# Fitting a minibinder to chorismate lyase

This site on chorismate lyase, from a Gammaproteobacteria bacterium, mixes greasy aromatic rings with charged and polar groups across strands, loops and a helix. The chemical problem is to shield the rings from water without stranding a charge or hydrogen-bonding group. None of these binders has been made or assayed; all structures and outcomes are computed.

Target sequence: MIKNNVKILRKLTEKRKLDRSCSSVEESLPPFLRAVLLADGTVTSLISAFMGEEIDVLTVEQSFIKMPEELSFLELEKDANAFVRKVNLIGRTTNKQYAYAESLLNPAFIEEDLFRALTNEGVGMGAVLRNKAQGSYREIINIDDTSTKIAERTYAVYLNGRPCILITEAFTIDNF

Starting binder, 64 residues: MVDLSDVDVENLSDEEFKKALRKKADEEKLPGEPNFKGLSDEAFEEKFPEQGEGYREFYIQKNR

In silico complex, binder last:
Amino acid sequence: MIKNNVKILRKLTEKRKLDRSCSSVEESLPPFLRAVLLADGTVTSLISAFMGEEIDVLTVEQSFIKMPEELSFLELEKDANAFVRKVNLIGRTTNKQYAYAESLLNPAFIEEDLFRALTNEGVGMGAVLRNKAQGSYREIINIDDTSTKIAERTYAVYLNGRPCILITEAFTIDNF
Amino acid sequence: MVDLSDVDVENLSDEEFKKALRKKADEEKLPGEPNFKGLSDEAFEEKFPEQGEGYREFYIQKNR
């Protein structure tokens, strides 16, 4: 019943005038996690390669929502049709939760075939973008690495020069 | 096979749209899962009000 997904994404959009010094990551974090926070690649593949196990992308929830407030960064007005995707990244062998991710998508600016692929269960967003959205790019908007339990990053995905997706990834520090 | 992308979704009644969405869900996976396929009629009726508007708006946008 109670959901925090819009609240989290709203907090991140209030930082549109961010300080761009994202190369500074808390030194006390595990070395590999520091690299993951700054990576511009497929996180599931990086974790899988380093940890030595396959990573399952398990859907917690995904649904259309009516925007409770305007989010101008994605050109979403209040009451606009948006899409939320929540997933866990779980180690197949160890059952460790490496990350929890929330994505907010503006379906109006995403081609149907791409939207279907991005919201398919069991598939990580990075892999879909590599395979189906050549010319897309990512921009890290914020890294919050001050917690002892969770390191977070937020990035935007640009399609045809337009930011269409916001993703927040919360990494479980102890499992890195 | 009839795809909702080719249907005049904007002009369907709510009941017509619900039937079309149910049929499409039973035949193929809808974009944006939730998985309507295989749901009982009761479970589908429970999910439809929450998500049907989102699917209708999605397909209206894509048919333009």

Every swap is in the binder. Each mutant is built from and compared with the incumbent, the best design so far.

## 1. K29→E and E53→L

True or false: K29→E with E53→L would boost predicted affinity.

Result: False; predicted affinity falls sharply, and no reliable bound arrangement emerges. Binder loop residue K29 has no steady target contact, while E53, in helix 2, forms a salt bridge with target K66. Leucine cannot supply that charge, a plausible cost, but neither swap is tested alone.

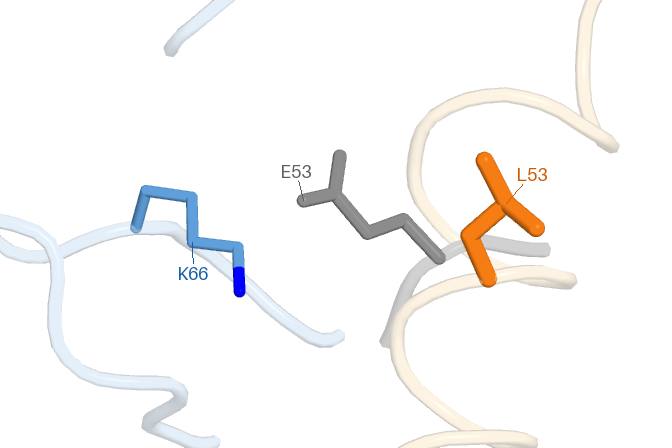
E53→L beside target K66, with the old side chain gray, the new one orange and target residues blue. Dashes in these pictures mark polar contacts in a single prediction; the discussion ignores those that don't recur across predictions.

## 2. K62→E

Is K62→E predicted to improve on the incumbent?

Result: No, it is a large step backward, with no dependable pose. From helix 2, binder K62 hydrogen-bonds to the backbone of target P107 and I110 and rests against E112. Glutamate cannot donate those bonds and probably repels E112.

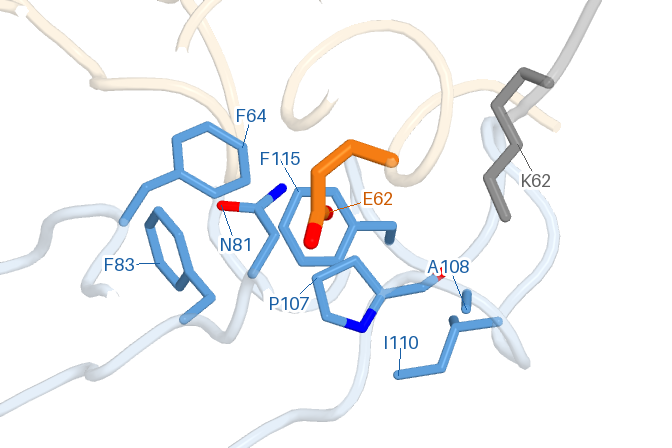
K62→E, laid onto the earlier pose, near target residues including P107, A108 and I110.

## 3. N35→E

Should N35→E bind worse than the incumbent?

Result: No, it is predicted to bind better and becomes the incumbent. Binder loop residue N35 has no steady contact, whereas the longer glutamate just grazes target Q62 and F83. So light a touch hardly explains the gain.

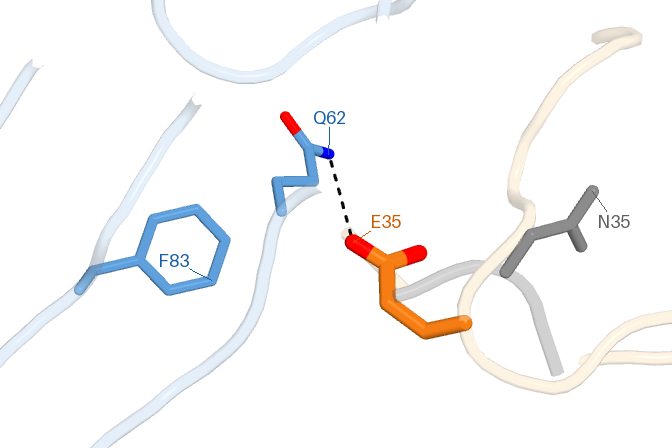
N35→E near target Q62 and F83, with the old binder laid onto the new pose.

## 4. G32→Q

True or false: G32→Q would raise predicted affinity.

Result: False; predicted affinity plunges, and the binder's placement becomes uncertain. Binder G32 has no steady target contact. Glycine allows backbone angles that other residues resist, so this loop may need it for its shape.

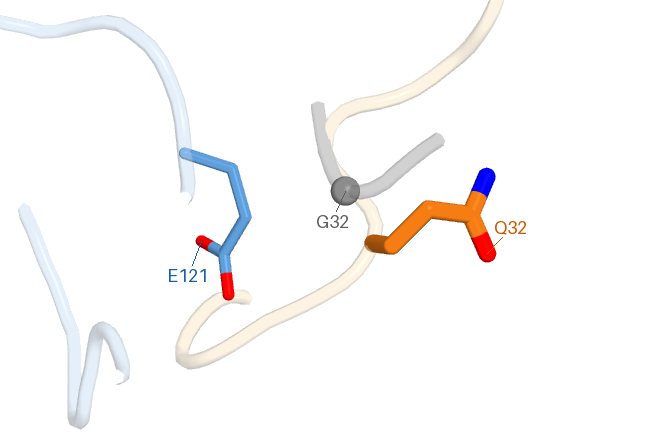
G32→Q near target E121, laid onto the earlier pose.

## 5. L21→F and G32→Q

Is L21→F with G32→Q predicted to be an improvement?

Result: No, it is a major setback, again without a trustworthy pose. Neither binder L21, in helix 1, nor G32 steadily touches the target. G32→Q is already costly alone, so we learn only that the bulkier phenylalanine does not rescue it.

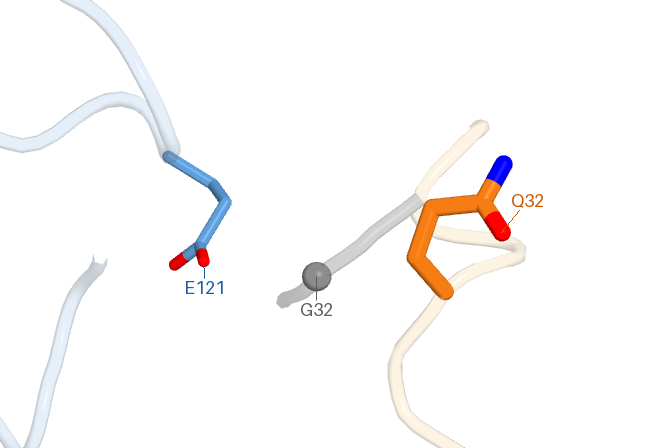
G32→Q from the double mutant, laid onto the earlier pose near target E121.

## 6. G54→L

Should G54→L bind worse than the incumbent?

Result: No, it is predicted to bind far better and is carried forward. Binder G54, in helix 2, offers only a backbone hydrogen bond to target N81. Leucine keeps it and nestles against target F64, I65, K66 and N81, probably filling a gap with hydrophobic surface while also steadying the helix.

Elsewhere, binder M1 gains contact with target F83 and a hydrogen bond to T119, and binder E33 pairs backbones with target T59. Binder Q51 leaves target S63.

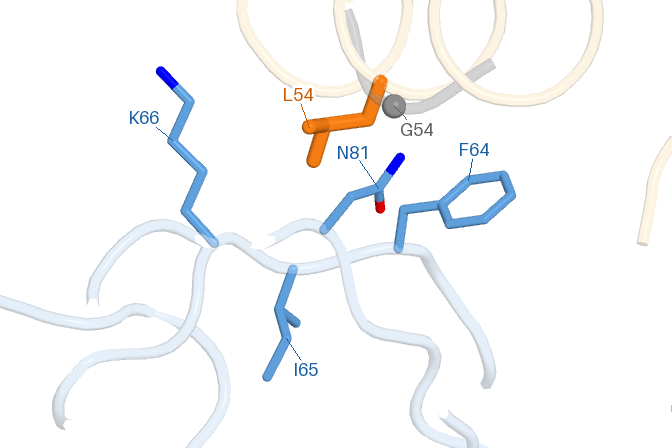
G54→L among target F64, I65, K66 and N81.

## 7. P49→E

True or false: P49→E would strengthen predicted binding.

Result: False; predicted affinity goes down. Neither residue at this helix 2 position steadily touches the target. Binder Q51 regains target S63, but binder M1 loses target F83, binder E33 loses target T59, and the salt bridge to target K66 breaks. The rigid proline may help position the helix.

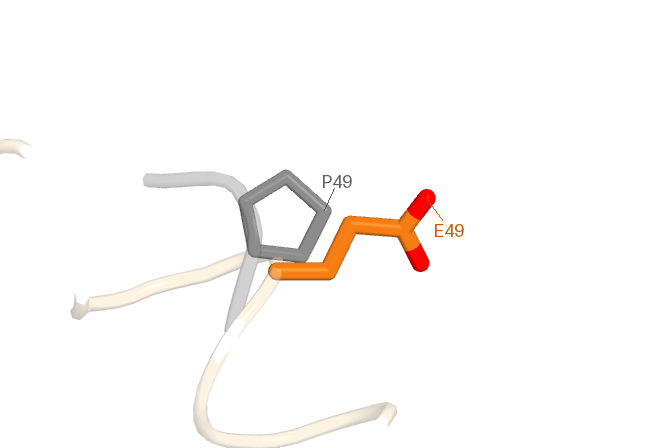
P49→E, with no target residue close enough to be drawn.

## 8. P31→N and P49→E

Is P31→N with P49→E predicted to beat the incumbent?

Result: No, it is a step backward. Binder loop residue P31 pairs backbones with target T59 and leans on E121, while asparagine only brushes E121. Binder position 49 stays out of contact. The links to target F83 and K66 go again, and binder F58 leaves target E112. Since P49→E is unfavorable alone, P31→N cannot be singled out for blame.

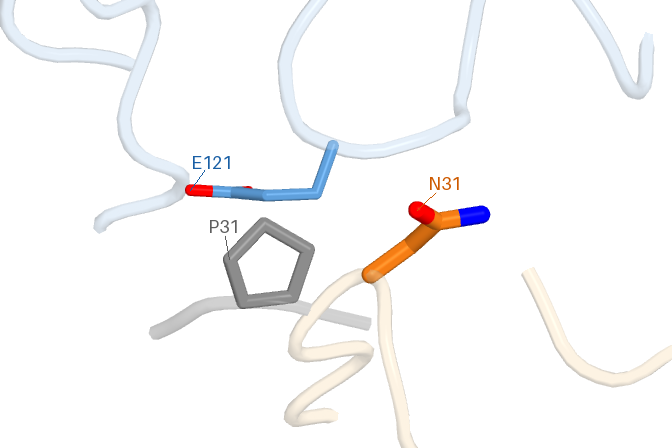
P31→N near target E121, with the old binder laid onto the new pose.

## 9. Q61→R

Should Q61→R bind worse than the incumbent?

Result: Yes, it is predicted to bind much worse, with no settled pose. Binder Q61, in helix 2, only skims target A108. Arginine's length and charge may fit poorly beside that loop, though the faint original contact reveals little.

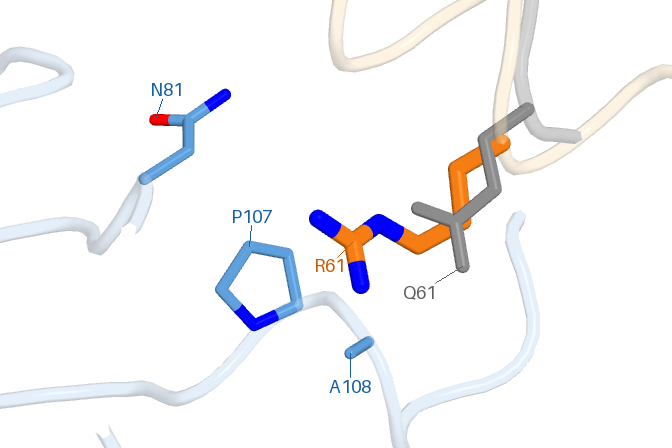
Q61→R near target N81, P107 and A108.

## 10. P31→N and Q61→R

True or false: P31→N with Q61→R would boost predicted affinity.

Result: False; predicted affinity drops steeply. With no reliable pose, the contacts of binder P31 with target T59 and E121, and of binder Q61 with target A108, cannot be followed. Q61→R alone suffices for such a drop.

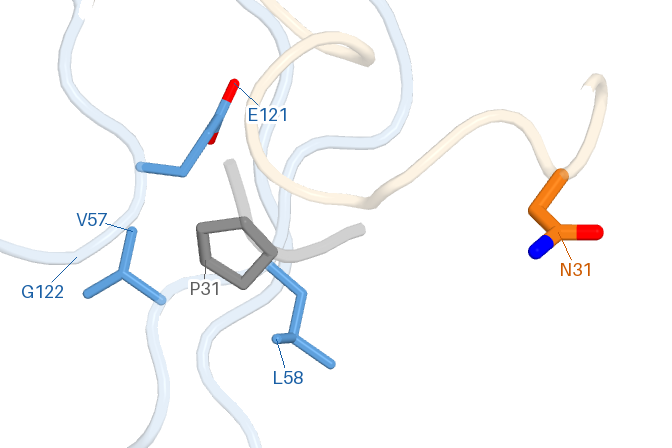
P31→N, laid onto the earlier pose, near target V57, L58, E121 and G122.

## 11. G32→Q

Is G32→Q predicted to improve the incumbent that now carries L54?

Result: No, it is a long step backward. Binder G32 here lightly touches target L58 and T59. Glutamine lies against L58 and hydrogen-bonds to the backbone of target V57. However, binder E33 loses its backbone pairing with target T59, and binder M1 loses target F83 and its pairing with T119. New local contacts apparently cannot offset a disturbed loop.

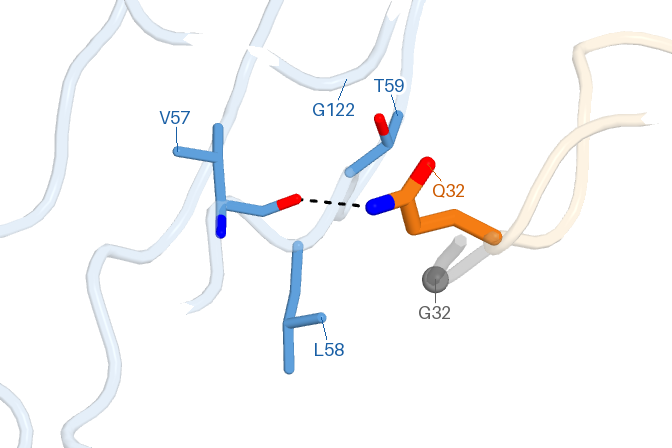
G32→Q near target V57, L58, T59 and G122.

## 12. Y55→M

Should Y55→M bind worse than the incumbent?

Result: Yes, it is expected to bind far worse. Both side chains reach target F64 from helix 2, but flexible methionine may support it less well than an aromatic ring. Binder Q51 regains target S63, while binder M1 loses target F83 and R116, and binder E33 loses target T59.

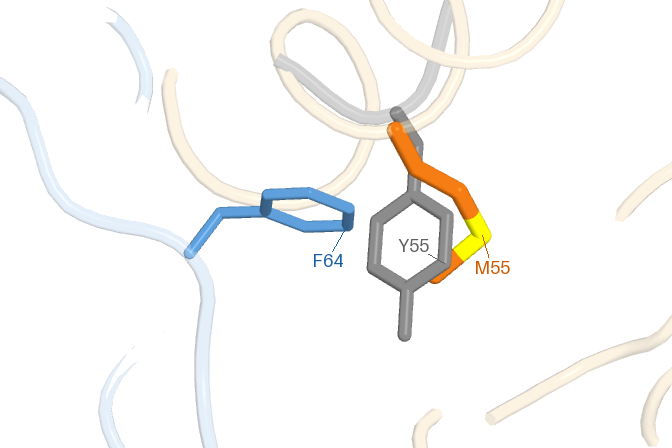
Y55→M beside target F64.

## 13. Y55→M and Y59→R

True or false: Y55→M with Y59→R would raise predicted affinity.

Result: False; predicted affinity falls heavily, and the pose is unresolved. In helix 2, binder Y55 rests on target F64 and binder Y59 on target E112. Both rings are removed, but Y55→M is damaging alone, so arginine's share is unclear.

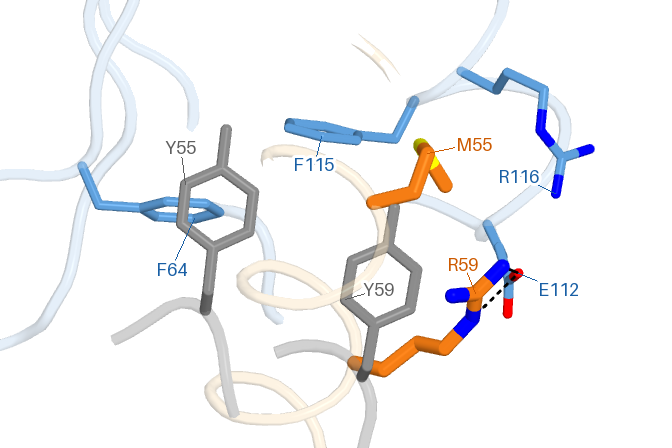
Y59→R and Y55→M near target F64, E112, F115 and R116.

## 14. E35→P

Is E35→P predicted to be an improvement?

Result: No, it is a large setback. Binder E35 now sits against target Q62, which proline scarcely reaches. Binder M1 also loses target R116 and its hydrogen bonds to T119. Given glutamate's earlier advantage over asparagine, reach or charge may matter here, and proline may also distort the loop.

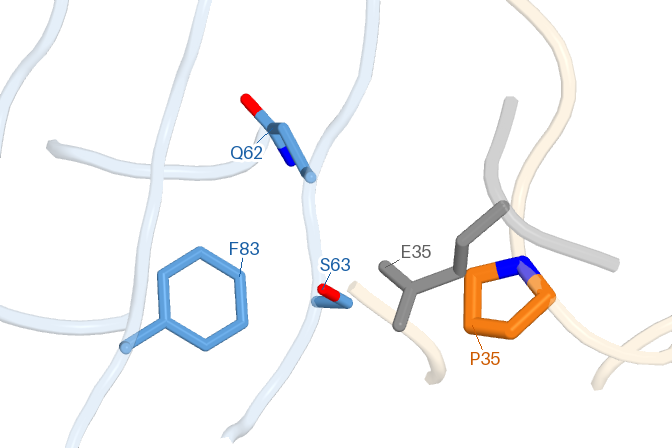
E35→P near target Q62, S63 and F83.

## 15. E28→S and P31→N

Should E28→S with P31→N bind worse than the incumbent?

Result: No, it is predicted to bind better, and both swaps are kept. Binder loop position 28 has no steady contact before or after, and N31 gives up proline's contacts with target T59 and E121. Binder E33 also releases target T59, but binder P34 settles against target T59 and Q62. The loop seems to reseat itself, though neither swap can take the credit alone.

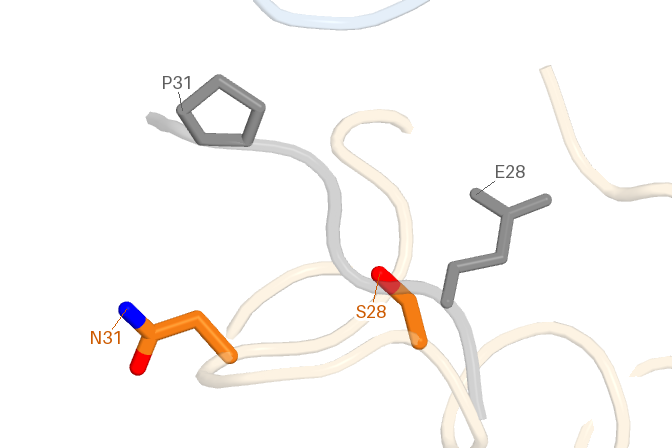
P31→N and E28→S, with the old binder laid onto the new pose and no target residue close enough to be drawn.

## 16. Y59→R

True or false: Y59→R alone would boost predicted affinity.

Result: False; predicted affinity tumbles, leaving no credible pose. Binder Y59 lies against target E112. Arginine could in principle pair with that acid, but it sacrifices the ring and may be repelled by target R116.

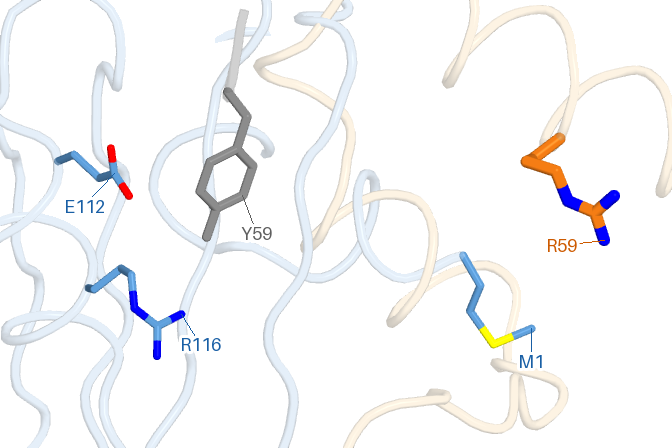
Y59→R, laid onto the earlier pose, near target M1, E112 and R116.

## 17. D3→Y

Is D3→Y predicted to improve on the incumbent?

Result: No, it is a big step backward. Binder loop residue D3 sits near the like-charged target E112 but forms a salt bridge with R116. Tyrosine touches both, and binder Y59 gains a hydrogen bond and contact with R116. Yet the bridge is gone, and binder M1 loses target F64, F83 and F115. These losses probably outweigh relief from repulsion.

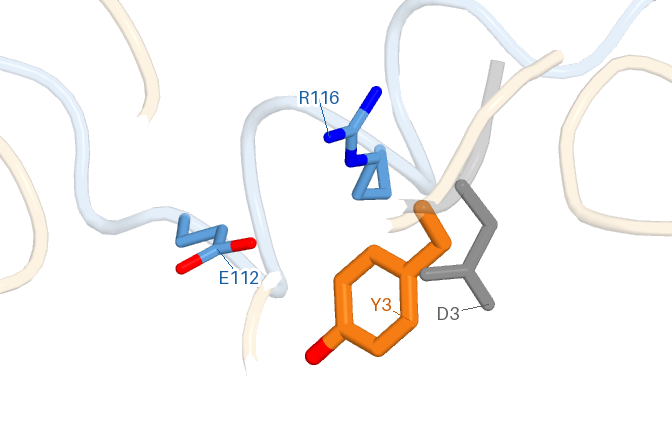
D3→Y beside target E112 and R116.

## What this target wants

The best design is mutant 15, which carries E28→S, P31→N, N35→E and G54→L. It is predicted to bind far better than the start, with a confidently modelled interface.

Final binder: MVDLSDVDVENLSDEEFKKALRKKADESKLNGEPEFKGLSDEAFEEKFPEQGELYREFYIQKNR

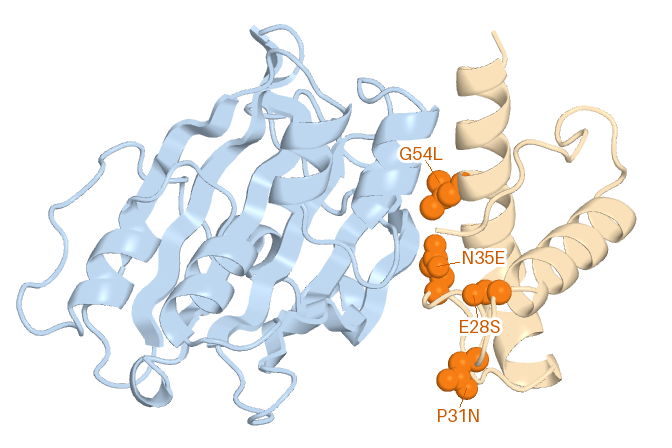
The final complex, with the target pale blue, the binder pale orange and side chains that differ from the start as orange spheres.

The predictions favor hydrophobic cover around target F64: leucine at binder position 54, an aromatic ring at 55, and binder M1 and F58, which also reach target F115. Those last two are never swapped, so their roles rest on contacts alone.

Around this core, they favor matched polar partners. Binder K62 donates hydrogen bonds to the target backbone at P107 and I110, and the binder acids D3 and E53 meet target R116 and K66, respectively. Binder Y59 covers target E112, binder Q61 meets target A108, and binder P34 and E35 rest on target Q62.

They disfavor an acid at binder position 62, arginine at 59 or 61, methionine at 55, tyrosine at 3 and proline at 35. They also favor keeping binder G32 and P49, which hardly touch the target but may hold the contacting residues in place.